# Reading Mutations on a Minibinder for a Bacterial Acetyltransferase

The target is [Ribosomal protein bS18]-alanine N-acetyltransferase from Bacteria.

Target sequence: MEGVPSASIRPMQAIDLAEVLTIEQASYDFPWTEGIFRDCLKKKYPSMLFVQQKKILAYVIFHFIVDECHLLNLCIRQEDRRQGLATKMVQYLMNQARQNDMGSIFLEVRKSNAAAINLYDKLGFNEIGLRRDYYPGSSGREDALVLAREIV

Starting binder sequence: RRRRLYRLSEKQRETLEEFKEDLEEYKEENGDEYDNEILEEILEILEEILGGDDEEVDLRVIRALKRFYRVFRDDFIGVRRR

Structure prediction before any mutation:
């Protein structure tokens, strides 16, 4: 099939939110609301989609302040995990941060999310702190690990 | 004077312009629910930085802004990281 785009990363727009919310709600026990996504778009936080064959497979939302990039949301559609998409999205984030004169990337992750912690460790992130009871939970709140890495 | 200076790139200065706009919007939407003294002090600092042509800023001011952002970010949009 000649001329069919295989995959691309493009900005999220309001028209994408129905599909994004479906993915978000399927992925998390405590998903972001539509209002939070709309606020990110209104504030022009970089909000990027990985799209393949017109289907959203992943998204990443981040924010720059001075020399820091803060990763706010990274989500891979459940059916499309194990294809290295998380790695690709974090690499995209790092390239964008570098192009915008960021010196470091910060994120929080649930202490229980071993898969994400392992991914970030392989991508050069280090634990720099902990925020107690940061995340909501069904049986009580959960600690967040604070991870960071330098950008070259 | 022997203070440490931080040189803001144009892109980094743009992040402060955007942050100032976000804080002004937050204040307009939540003025009665927030301690205006701290928010006003931060806005005054941002106005001083952004109103001048100087690319260099006291490093302690930059560190204070980043520290404030980390606290304010969580209150500002109610966002939790994934």
């Amino acid at each position: 099939m000649e001329g069919v785009p295989s995959a691309s990363i493009r900005p999220m727009q309001a028209i994408d939110l129905a599909e994004v919310l479906t993915i978000e709600q399927a992925s998390y026990d405590f998903p972001w609301t539509e209002g939070i996504f709309r606020d990110c778009l209104k504030k022009k936080y970089p909000s990027m989609l990985f799209v393949q064959q017109k289907k959203i497979l992943a998204y990443v939302i981040f924010h720059f302040i001075v020399d820091e990039c803060h990763l706010l949301n990274l989500c891979i559609r459940q059916e499309d995990r194990r294809q290295g998409l998380a790695t690709k999205m974090v690499q995209y984030l790092m390239n964008q941060a570098r192009q915008n004169d960021m010196g470091s990337i910060f994120l929080e992750v649930r202490k229980s999310n071993a898969a994400a912690i392992n991914l970030y460790d392989k991508l050069g992130f280090n634990e720099i702190g902990l925020r107690r009871d940061y995340y909501p939970g069904s049986s009580g709140r959960e600690d967040a690990l604070v991870l960071a890495r330098e950008i070259v | 004077r022997r203070r440490r200076l931080y040189r803001l790139s144009e892109k980094q200065r743009e992040t402060l312009e955007e942050f100032k706009e976000d804080l002004e919007e937050y204040k307009e939407e939540n003025g009665d629910e927030y301690d205006n003294e701290i928010l006003e002090e931060i806005l005054e600092i941002l106005e001083e930085i952004l109103g001048g042509d100087d690319e260099e800023v006291d490093l302690r001011v930059i560190r204070a802004l980043k520290r404030f952002y980390r606290v304010f970010r969580d209150d500002f949009i109610g966002v939790r990281r994934r």

Every structure and every verdict on binding below is computed; none comes from a laboratory measurement.

## Q12Y/Y69Q/D74L/G78Y

What happens when four binder positions change together? Q12, on helix 1, packs on target V66 and D101 and hydrogen-bonds to the backbone of D101. On helix 3, Y69 lies over H63, I65 and H70, with a hydrogen bond to H63, while D74 hydrogen-bonds to Y134. G78, in the loop after it, only skims I36.

Prediction: binding is much weaker, and the starting design stays the current lead. The model finds no placement it trusts, so the new contacts can't be read. Two polar partners, Q12 and D74, are replaced at once, which may contribute, but no single mutation can be blamed.

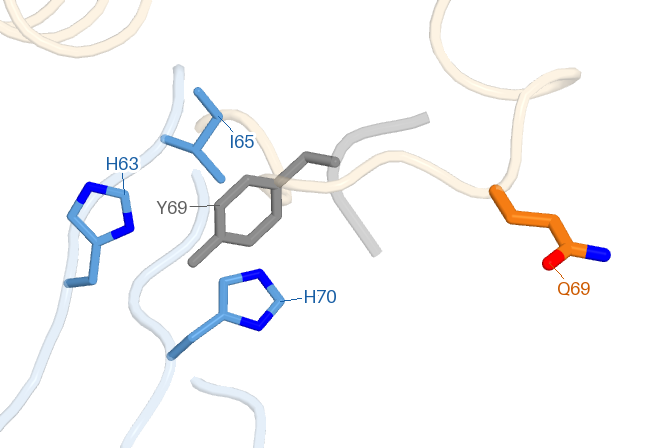
Close-up of Y69Q laid onto the earlier design's pose, with the old side chain gray, the new one orange and target residues H63, I65 and H70 blue. The close-ups each come from a single predicted structure, whose polar contacts are dashed; the text counts only contacts that most of the models share.

## R81W

Can a large aromatic do more near the binder's tail? R81 sits in the final loop and has no lasting contact with the target.

Prediction: the mutation is harmless, with binding about level, and the current lead is kept. W81 does find target F30 and P136, but neighboring R80 lets go of Y134. The gain and the loss may roughly cancel.

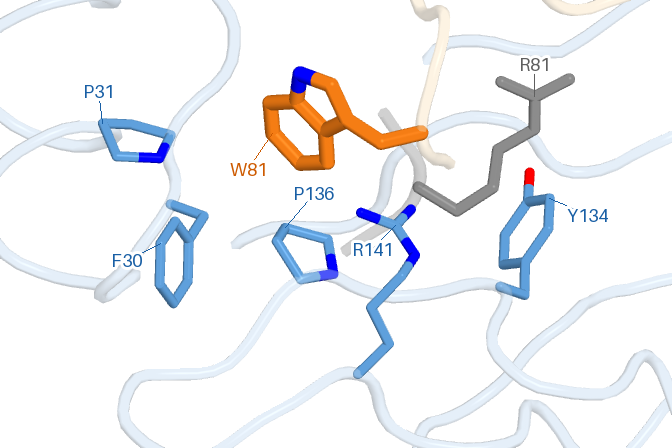
Close-up of R81W, the old binder laid onto the new pose, with target residues F30, P31, Y134, P136 and R141.

## K66L

Does K66 need its charge? This helix 3 lysine packs on target V66 and E68 and forms salt bridges with D67 and E68.

Prediction: the mutation is harmful, and by a large margin, so K66 stays in the current lead. L66 still rests on V66, but both salt bridges are gone. The pose also shifts: K11 and T15 move onto V66, while Y6 and S9 lose their contacts. The likely reason is that leucine cannot answer two acidic residues.

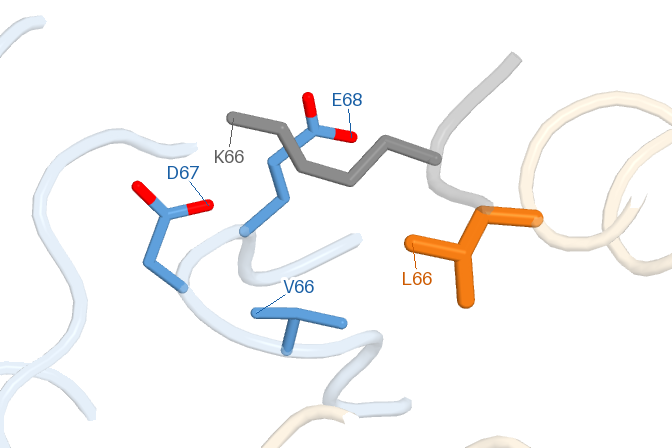
Close-up of K66L, with target residues V66, D67 and E68.

## Q12M/E29K/K66R/R80V

What if several polar positions are altered but the charge at 66 is kept? Q12 holds V66 and D101 as before, E29 on helix 1 passes close to target K42, K66 pairs with D67 and E68, and R80 in the final loop packs on Y134 and Y135.

Prediction: binding is much weaker, and none of the four is carried forward. R66 keeps both salt bridges. M12 packs on V66 and D67 but loses the hydrogen bond to D101, K29 now faces K42 with like charge, and V80 keeps Y134 but not Y135. The repulsion at K42 is a plausible part of the cost, though the step cannot separate it from the rest.

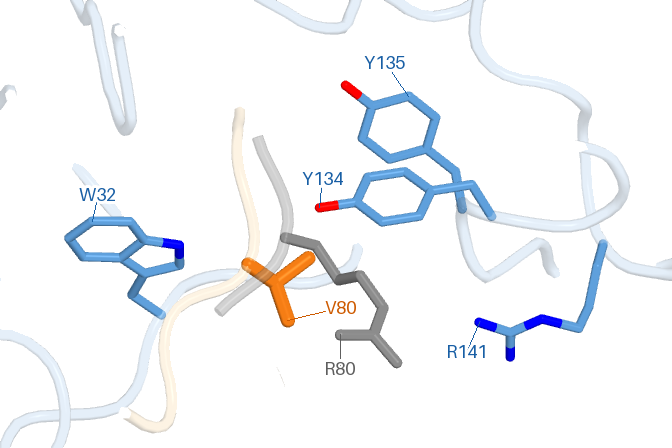
Close-up of R80V, with target residues W32, Y134, Y135 and R141.

## Q12N/R70H/D74Q/F76E

Will smaller or altered polar groups serve as well? Q12 and D74 have the hydrogen bonds already described, to the backbone of D101 and to Y134. R70, on helix 3, has a salt bridge with target E68, and F76, near the end of that helix, grazes K43 and Y45.

Prediction: these mutations together weaken binding greatly, and the current lead is unchanged. No reliable pose emerges, so there are no new contacts to interpret and no way to divide the blame.

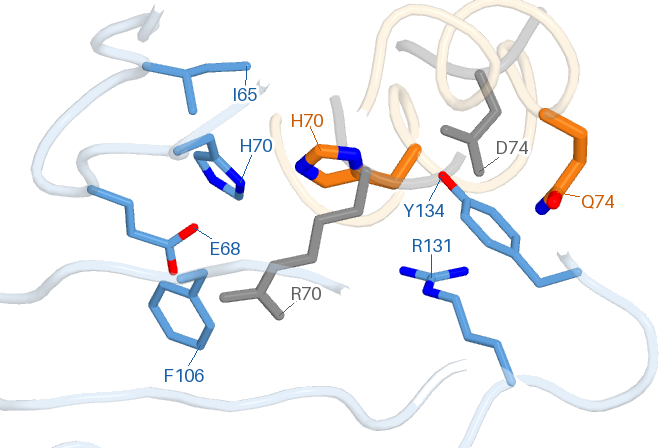
Close-up of R70H and D74Q, with target residues I65, E68, H70, F106, R131 and Y134.

## R73N

How much does a well-connected arginine matter? R73, on helix 3, hydrogen-bonds to target H70, packs on L72 and has a salt bridge with E108, but it also sits near the like-charged R131.

Prediction: no real change, so the current lead keeps R73. N73 is left with only a light touch on L72, while R70 picks up H70. Moving a positive charge away from R131 may offset part of what is lost.

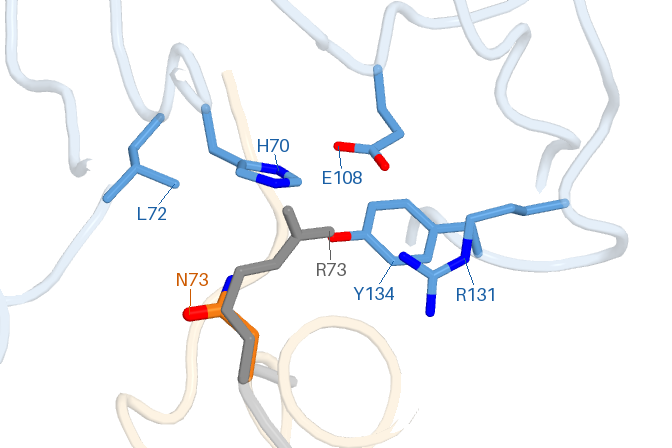
Close-up of R73N, with target residues H70, L72, E108, R131 and Y134.

## Q12E

What does a negative charge do at position 12? Q12 packs on V66 and D101 and hydrogen-bonds to the backbone of D101.

Prediction: binding is weaker, and Q12 remains. E12 keeps V66 but loses D101, and the pose shifts. Y6 and S9 lose contacts, while T15, E18 and D22 gain them, D22 through a salt bridge with K43. An acid next to acidic D101 is probably unwelcome.

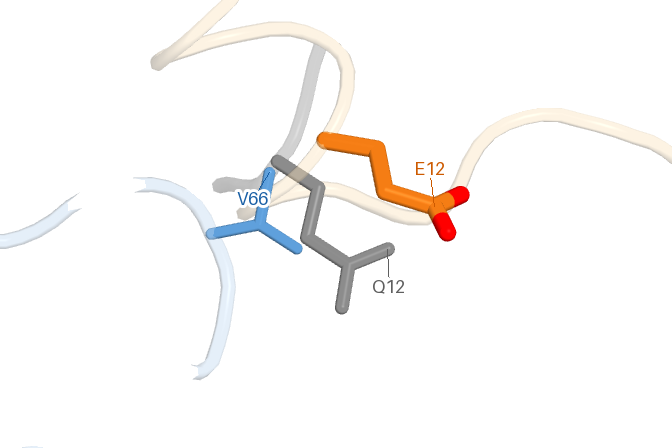
Close-up of Q12E, the old binder laid onto the new pose, with target residue V66.

## R73K

Is lysine an adequate stand-in for arginine at 73? R73 touches H70, L72 and E108, with R131 nearby.

Prediction: this one is harmless too, and the current lead stands. K73 reproduces all of those contacts, including the salt bridge with E108, as expected of a side chain with the same charge. Elsewhere, R80 stops packing on Y134.

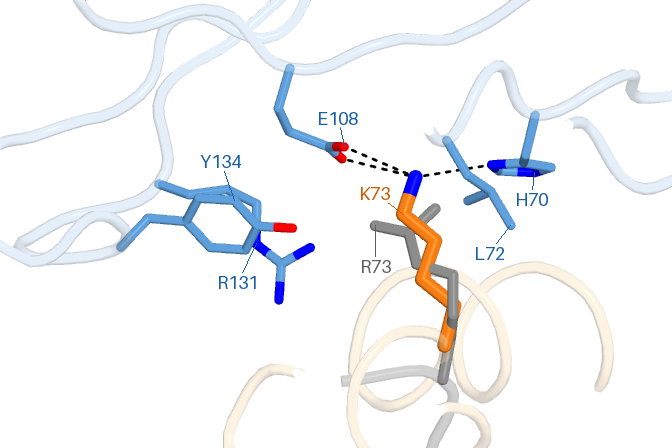
Close-up of R73K, with target residues H70, L72, E108, R131 and Y134.

## R82W

Would tryptophan give the last residue a foothold? R82 ends the chain and makes no steady contact with the target in this design.

Prediction: binding is about the same, and the mutation is not adopted. W82 comes only lightly against P136 and R141, so there is little new contact to change the result.

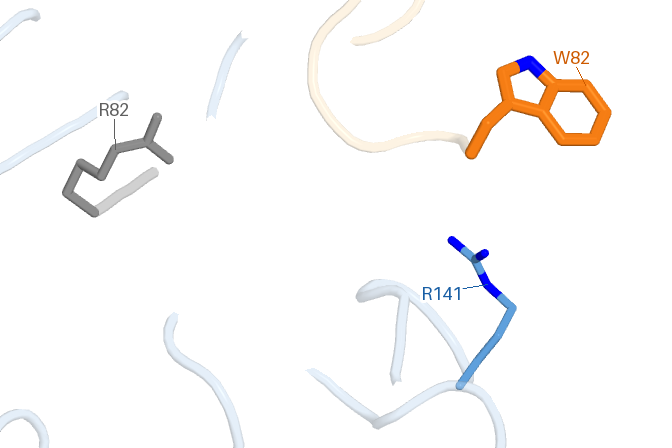
Close-up of R82W, the old binder laid onto the new pose, with target residue R141.

## T15S/I62L/K66E/Y69R

What if the charge at 66 is reversed while its neighbors change? T15 on helix 1 packs on target F64, I62 on helix 3 packs on V66, K66 pairs with D67 and E68, and Y69 lies over H63, I65 and H70.

Prediction: binding is far weaker, and the current lead is retained. The model gives no dependable pose. An acid at 66 would face D67 and E68 with like charge, a likely contributor, although the other three changes cannot be cleared.

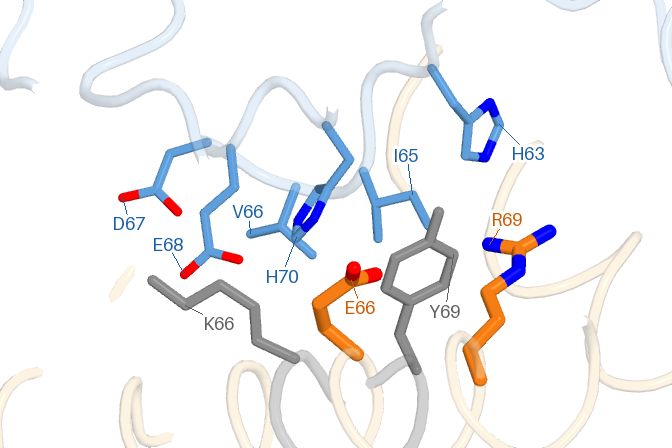
Close-up of K66E and Y69R, with target residues H63, I65, V66, D67, E68 and H70.

## F76V

Does a phenylalanine that only brushes the target earn its place? F76 lies near the end of helix 3, lightly touching K43 and Y45.

Prediction: the mutation is helpful, with plainly stronger binding, and F76V becomes part of the current lead. V76 itself has no lasting contact. The gains are elsewhere: Q12 reaches D67, R70 packs on H70, and the R81 side chain hydrogen-bonds to the backbone of L71. How the smaller side chain leads to these changes is not something the contacts explain.

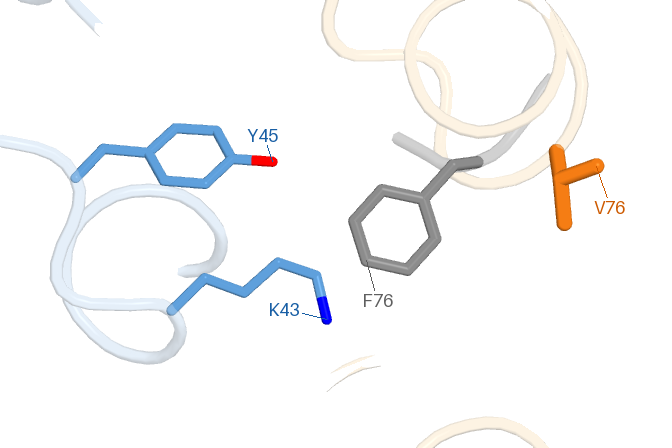
Close-up of F76V, with target residues K43 and Y45.

## L8W/S9N/Q12K/R80L

Can position 12 use a positive charge? In the current lead Q12 packs on V66, D67 and D101 and hydrogen-bonds to the backbone of D101. L8, in the loop before helix 1, skims V66, and S9 beside it packs on and hydrogen-bonds to D101. R80 packs on Y134, hydrogen-bonds to its backbone, and uses its own backbone to bond W32.

Prediction: binding is much weaker, and the lead does not change. K12 gains a salt bridge with D101, and N9 keeps its hydrogen bond there. W8 loses touch, though, and L80 swaps Y134 for I36. One new salt bridge evidently does not rescue the group, but which mutation costs most is unclear.

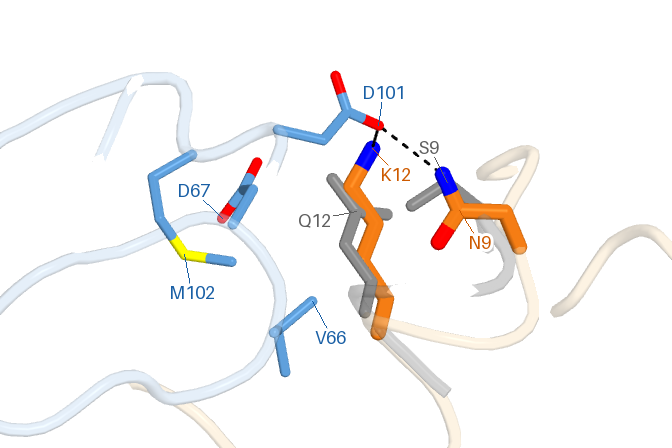
Close-up of Q12K and S9N, with target residues V66, D67, D101 and M102.

## F19N

Does the middle of helix 1 need an aromatic? F19 packs on target I65.

Prediction: the mutation is harmful, with a large loss, so F19 stays. N19 makes hydrogen bonds to the backbone of F64 and V66 but no longer packs on I65, while Y6 and Q12 lose their hold on V66. A small polar side chain probably replaces the lost hydrophobic contact poorly.

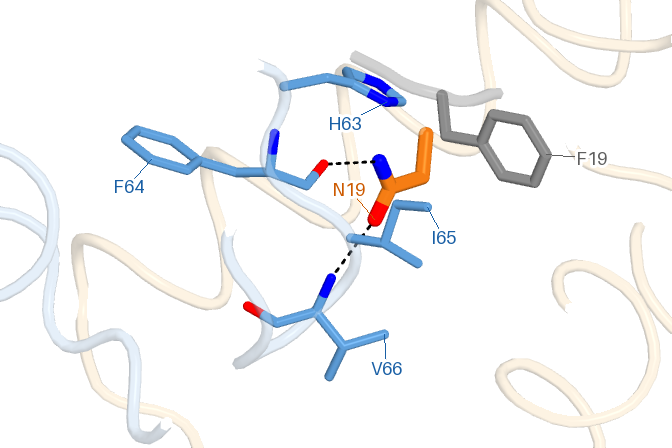
Close-up of F19N, with target residues H63, F64, I65 and V66.

## L16Y/K66L/V79I/R82L

What if four contact positions change, three of them to aliphatic residues? L16 on helix 1 packs on V66, K66 has its salt bridges with D67 and E68, and V79 in the final loop packs on W32 and I36. R82 is now well engaged: it packs among E24, Y28, P31, W32 and N73, with a salt bridge to E24.

Prediction: the set weakens binding greatly, and the current lead holds. Y16 still packs on V66, but L66 has no salt bridges, I79 touches its surroundings lightly, and L82 has no steady contact. The lost charge pairs are a reasonable suspect, since K66L was already harmful alone.

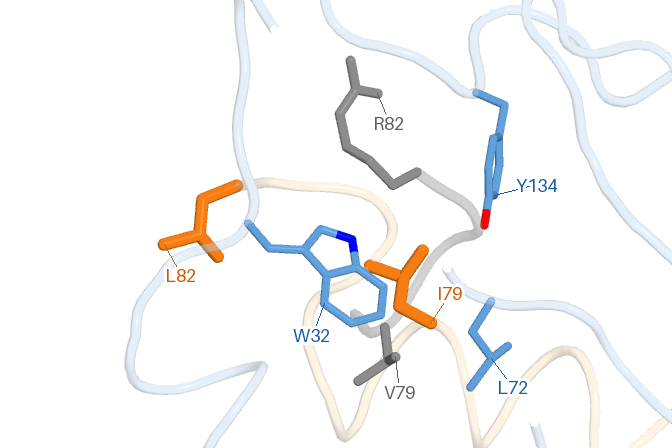
Close-up of R82L and V79I, the old binder laid onto the new pose, with target residues W32, L72 and Y134.

## K11W/E29D/R73F/R80G

Can aromatics replace charge on two helices? K11 on helix 1 packs on N100 and D101, E29 has a salt bridge with K42, R73 contacts H70, L72 and E108, and R80 holds W32 and Y134.

Prediction: binding is far weaker, and all four are dropped. W11 moves to F64, and F73 packs on H63 and L72 without the salt bridge. D29 no longer reaches K42, perhaps because aspartate is shorter. G80 keeps only its backbone hydrogen bond to W32. The shares of the loss remain unknown.

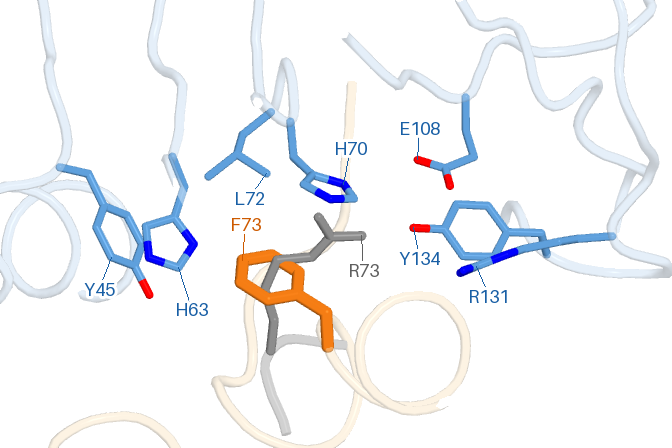
Close-up of R73F, with target residues Y45, H63, H70, L72, E108, R131 and Y134.

## K66R/R70Q/R73F/R81Q

What happens when positive charge is thinned along helix 3 and the tail? K66 and R73 have the contacts already described, and R70 packs on H70 near R131. R81 now packs on L72 and E108, and its side chain hydrogen-bonds to Y120 and to the backbone of L71 and E108.

Prediction: binding is much weaker, and the current lead remains. R66 keeps its salt bridges, and F73 packs on Y45, H63 and L72. Q70 and Q81 are left with faint contacts. Glutamine is shorter than arginine and uncharged, which may explain the sparse contacts at 81, but the step does not isolate that position.

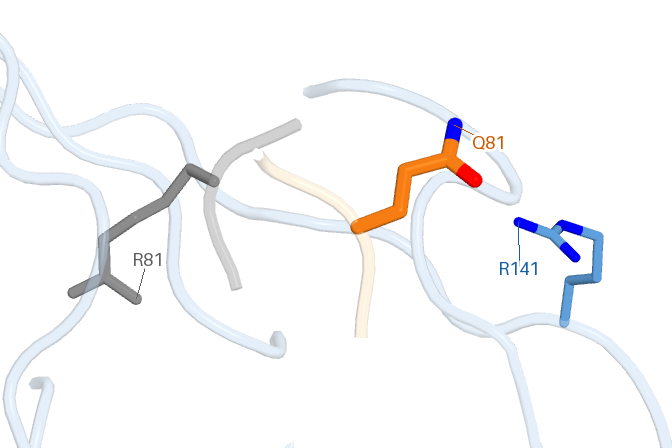
Close-up of R81Q, the old binder laid onto the new pose, with target residue R141.

## Y6F/L39I/Y69D/R82Q

Can polar character be trimmed in one place and changed in others? Y6, in strand 1, packs on V66 and D67. L39, on helix 2, has no steady target contact. Y69 packs on H63, I65 and H70 and hydrogen-bonds to H63, and R82 sits among E24, Y28, W32 and N73, not far from like-charged R110.

Prediction: together the four strengthen binding plainly, and they join F76V in the current lead. F6 packs just as Y6 did, D69 keeps the hydrogen bond to H63, and Q82 keeps one to E24. Losing the positive charge near R110 may help, but none of the four can be credited separately.

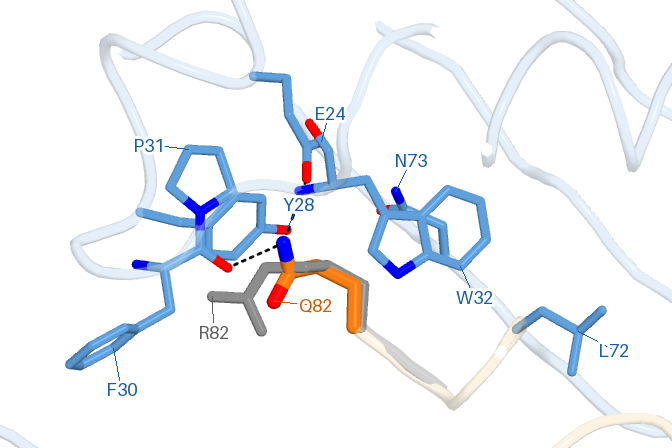
Close-up of R82Q, with target residues E24, Y28, F30, P31, W32, L72 and N73.

## E25D/K66D/V79K/Q82N

Will shorter or recharged side chains do here? E25 on helix 1 has a salt bridge with K42, K66 has its pair with D67 and E68, V79 packs on W32 and I36, and Q82 hydrogen-bonds to E24 and to the backbone of F30.

Prediction: binding is much weaker, and the current lead is not replaced. No pose is trustworthy enough to show new contacts. D66 would put a negative charge beside two acids, a likely problem, though the other changes may add to it.

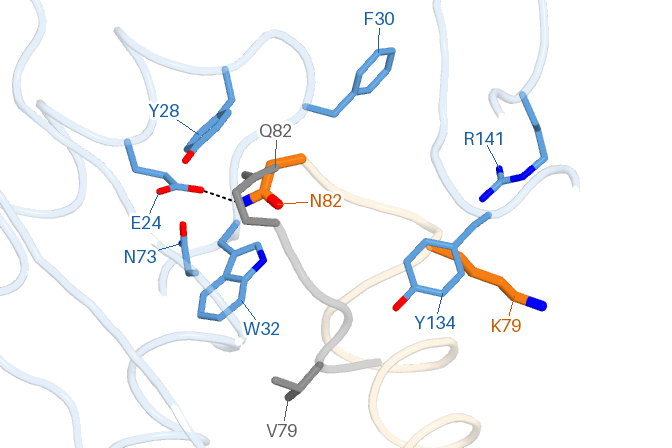
Close-up of Q82N and V79K, with target residues E24, Y28, F30, W32, N73, Y134 and R141.

## The best design

The best design overall is the current lead carrying Y6F/L39I/Y69D/F76V/R82Q. Its predicted binding is far stronger than the starting design's.

Final binder sequence: RRRRLFRLSEKQRETLEEFKEDLEEYKEENGDEYDNEIIEEILEILEEILGGDDEEVDLRVIRALKRFDRVFRDDVIGVRRQ

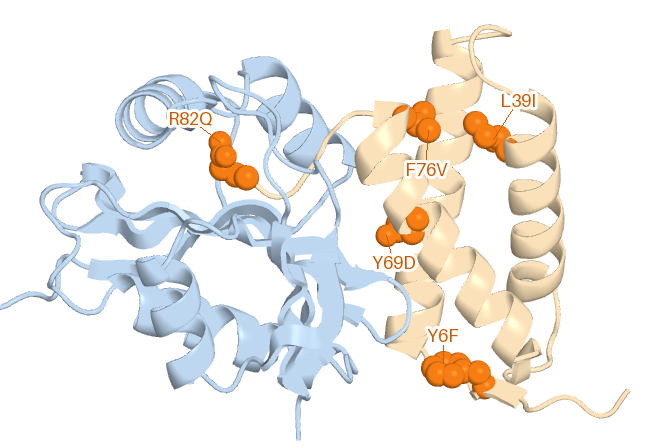
The whole final complex, with the target pale blue, the binder pale orange and the side chains that differ from the start shown as orange spheres.

## What this target wants from a binder

The predictions favor a positive side chain at binder position 66, facing target D67 and E68. Leucine alone is harmful there, and acids appear only in losing groups. Arginine keeps the salt bridges, but it was tried only in groups that lost, so its own effect is open.

On helix 1, the predictions favor an aromatic at 19 against I65, and a neutral polar glutamine at 12 beside V66 and D101. Glutamate at 12 is harmful alone; the other replacements there lost in company. Acids at 25 and 29 suit K42, though changes to them were never tested singly.

Position 73 is tolerant: asparagine and lysine are both harmless, so its salt bridge seems dispensable. Position 76 does better with valine than with phenylalanine, for reasons the contacts leave open.

At the tail, 81 and 82 make many contacts in the final design, and glutamine at 82 belongs to a helpful group. Tryptophan was harmless at either position, but only in the starting design, before the tail was well engaged. Position 69 accepts aspartate near H63 within that same helpful group.

What the predictions advise avoiding is negative charge near D67, E68 and D101, and the loss of hydrophobic contact at I65.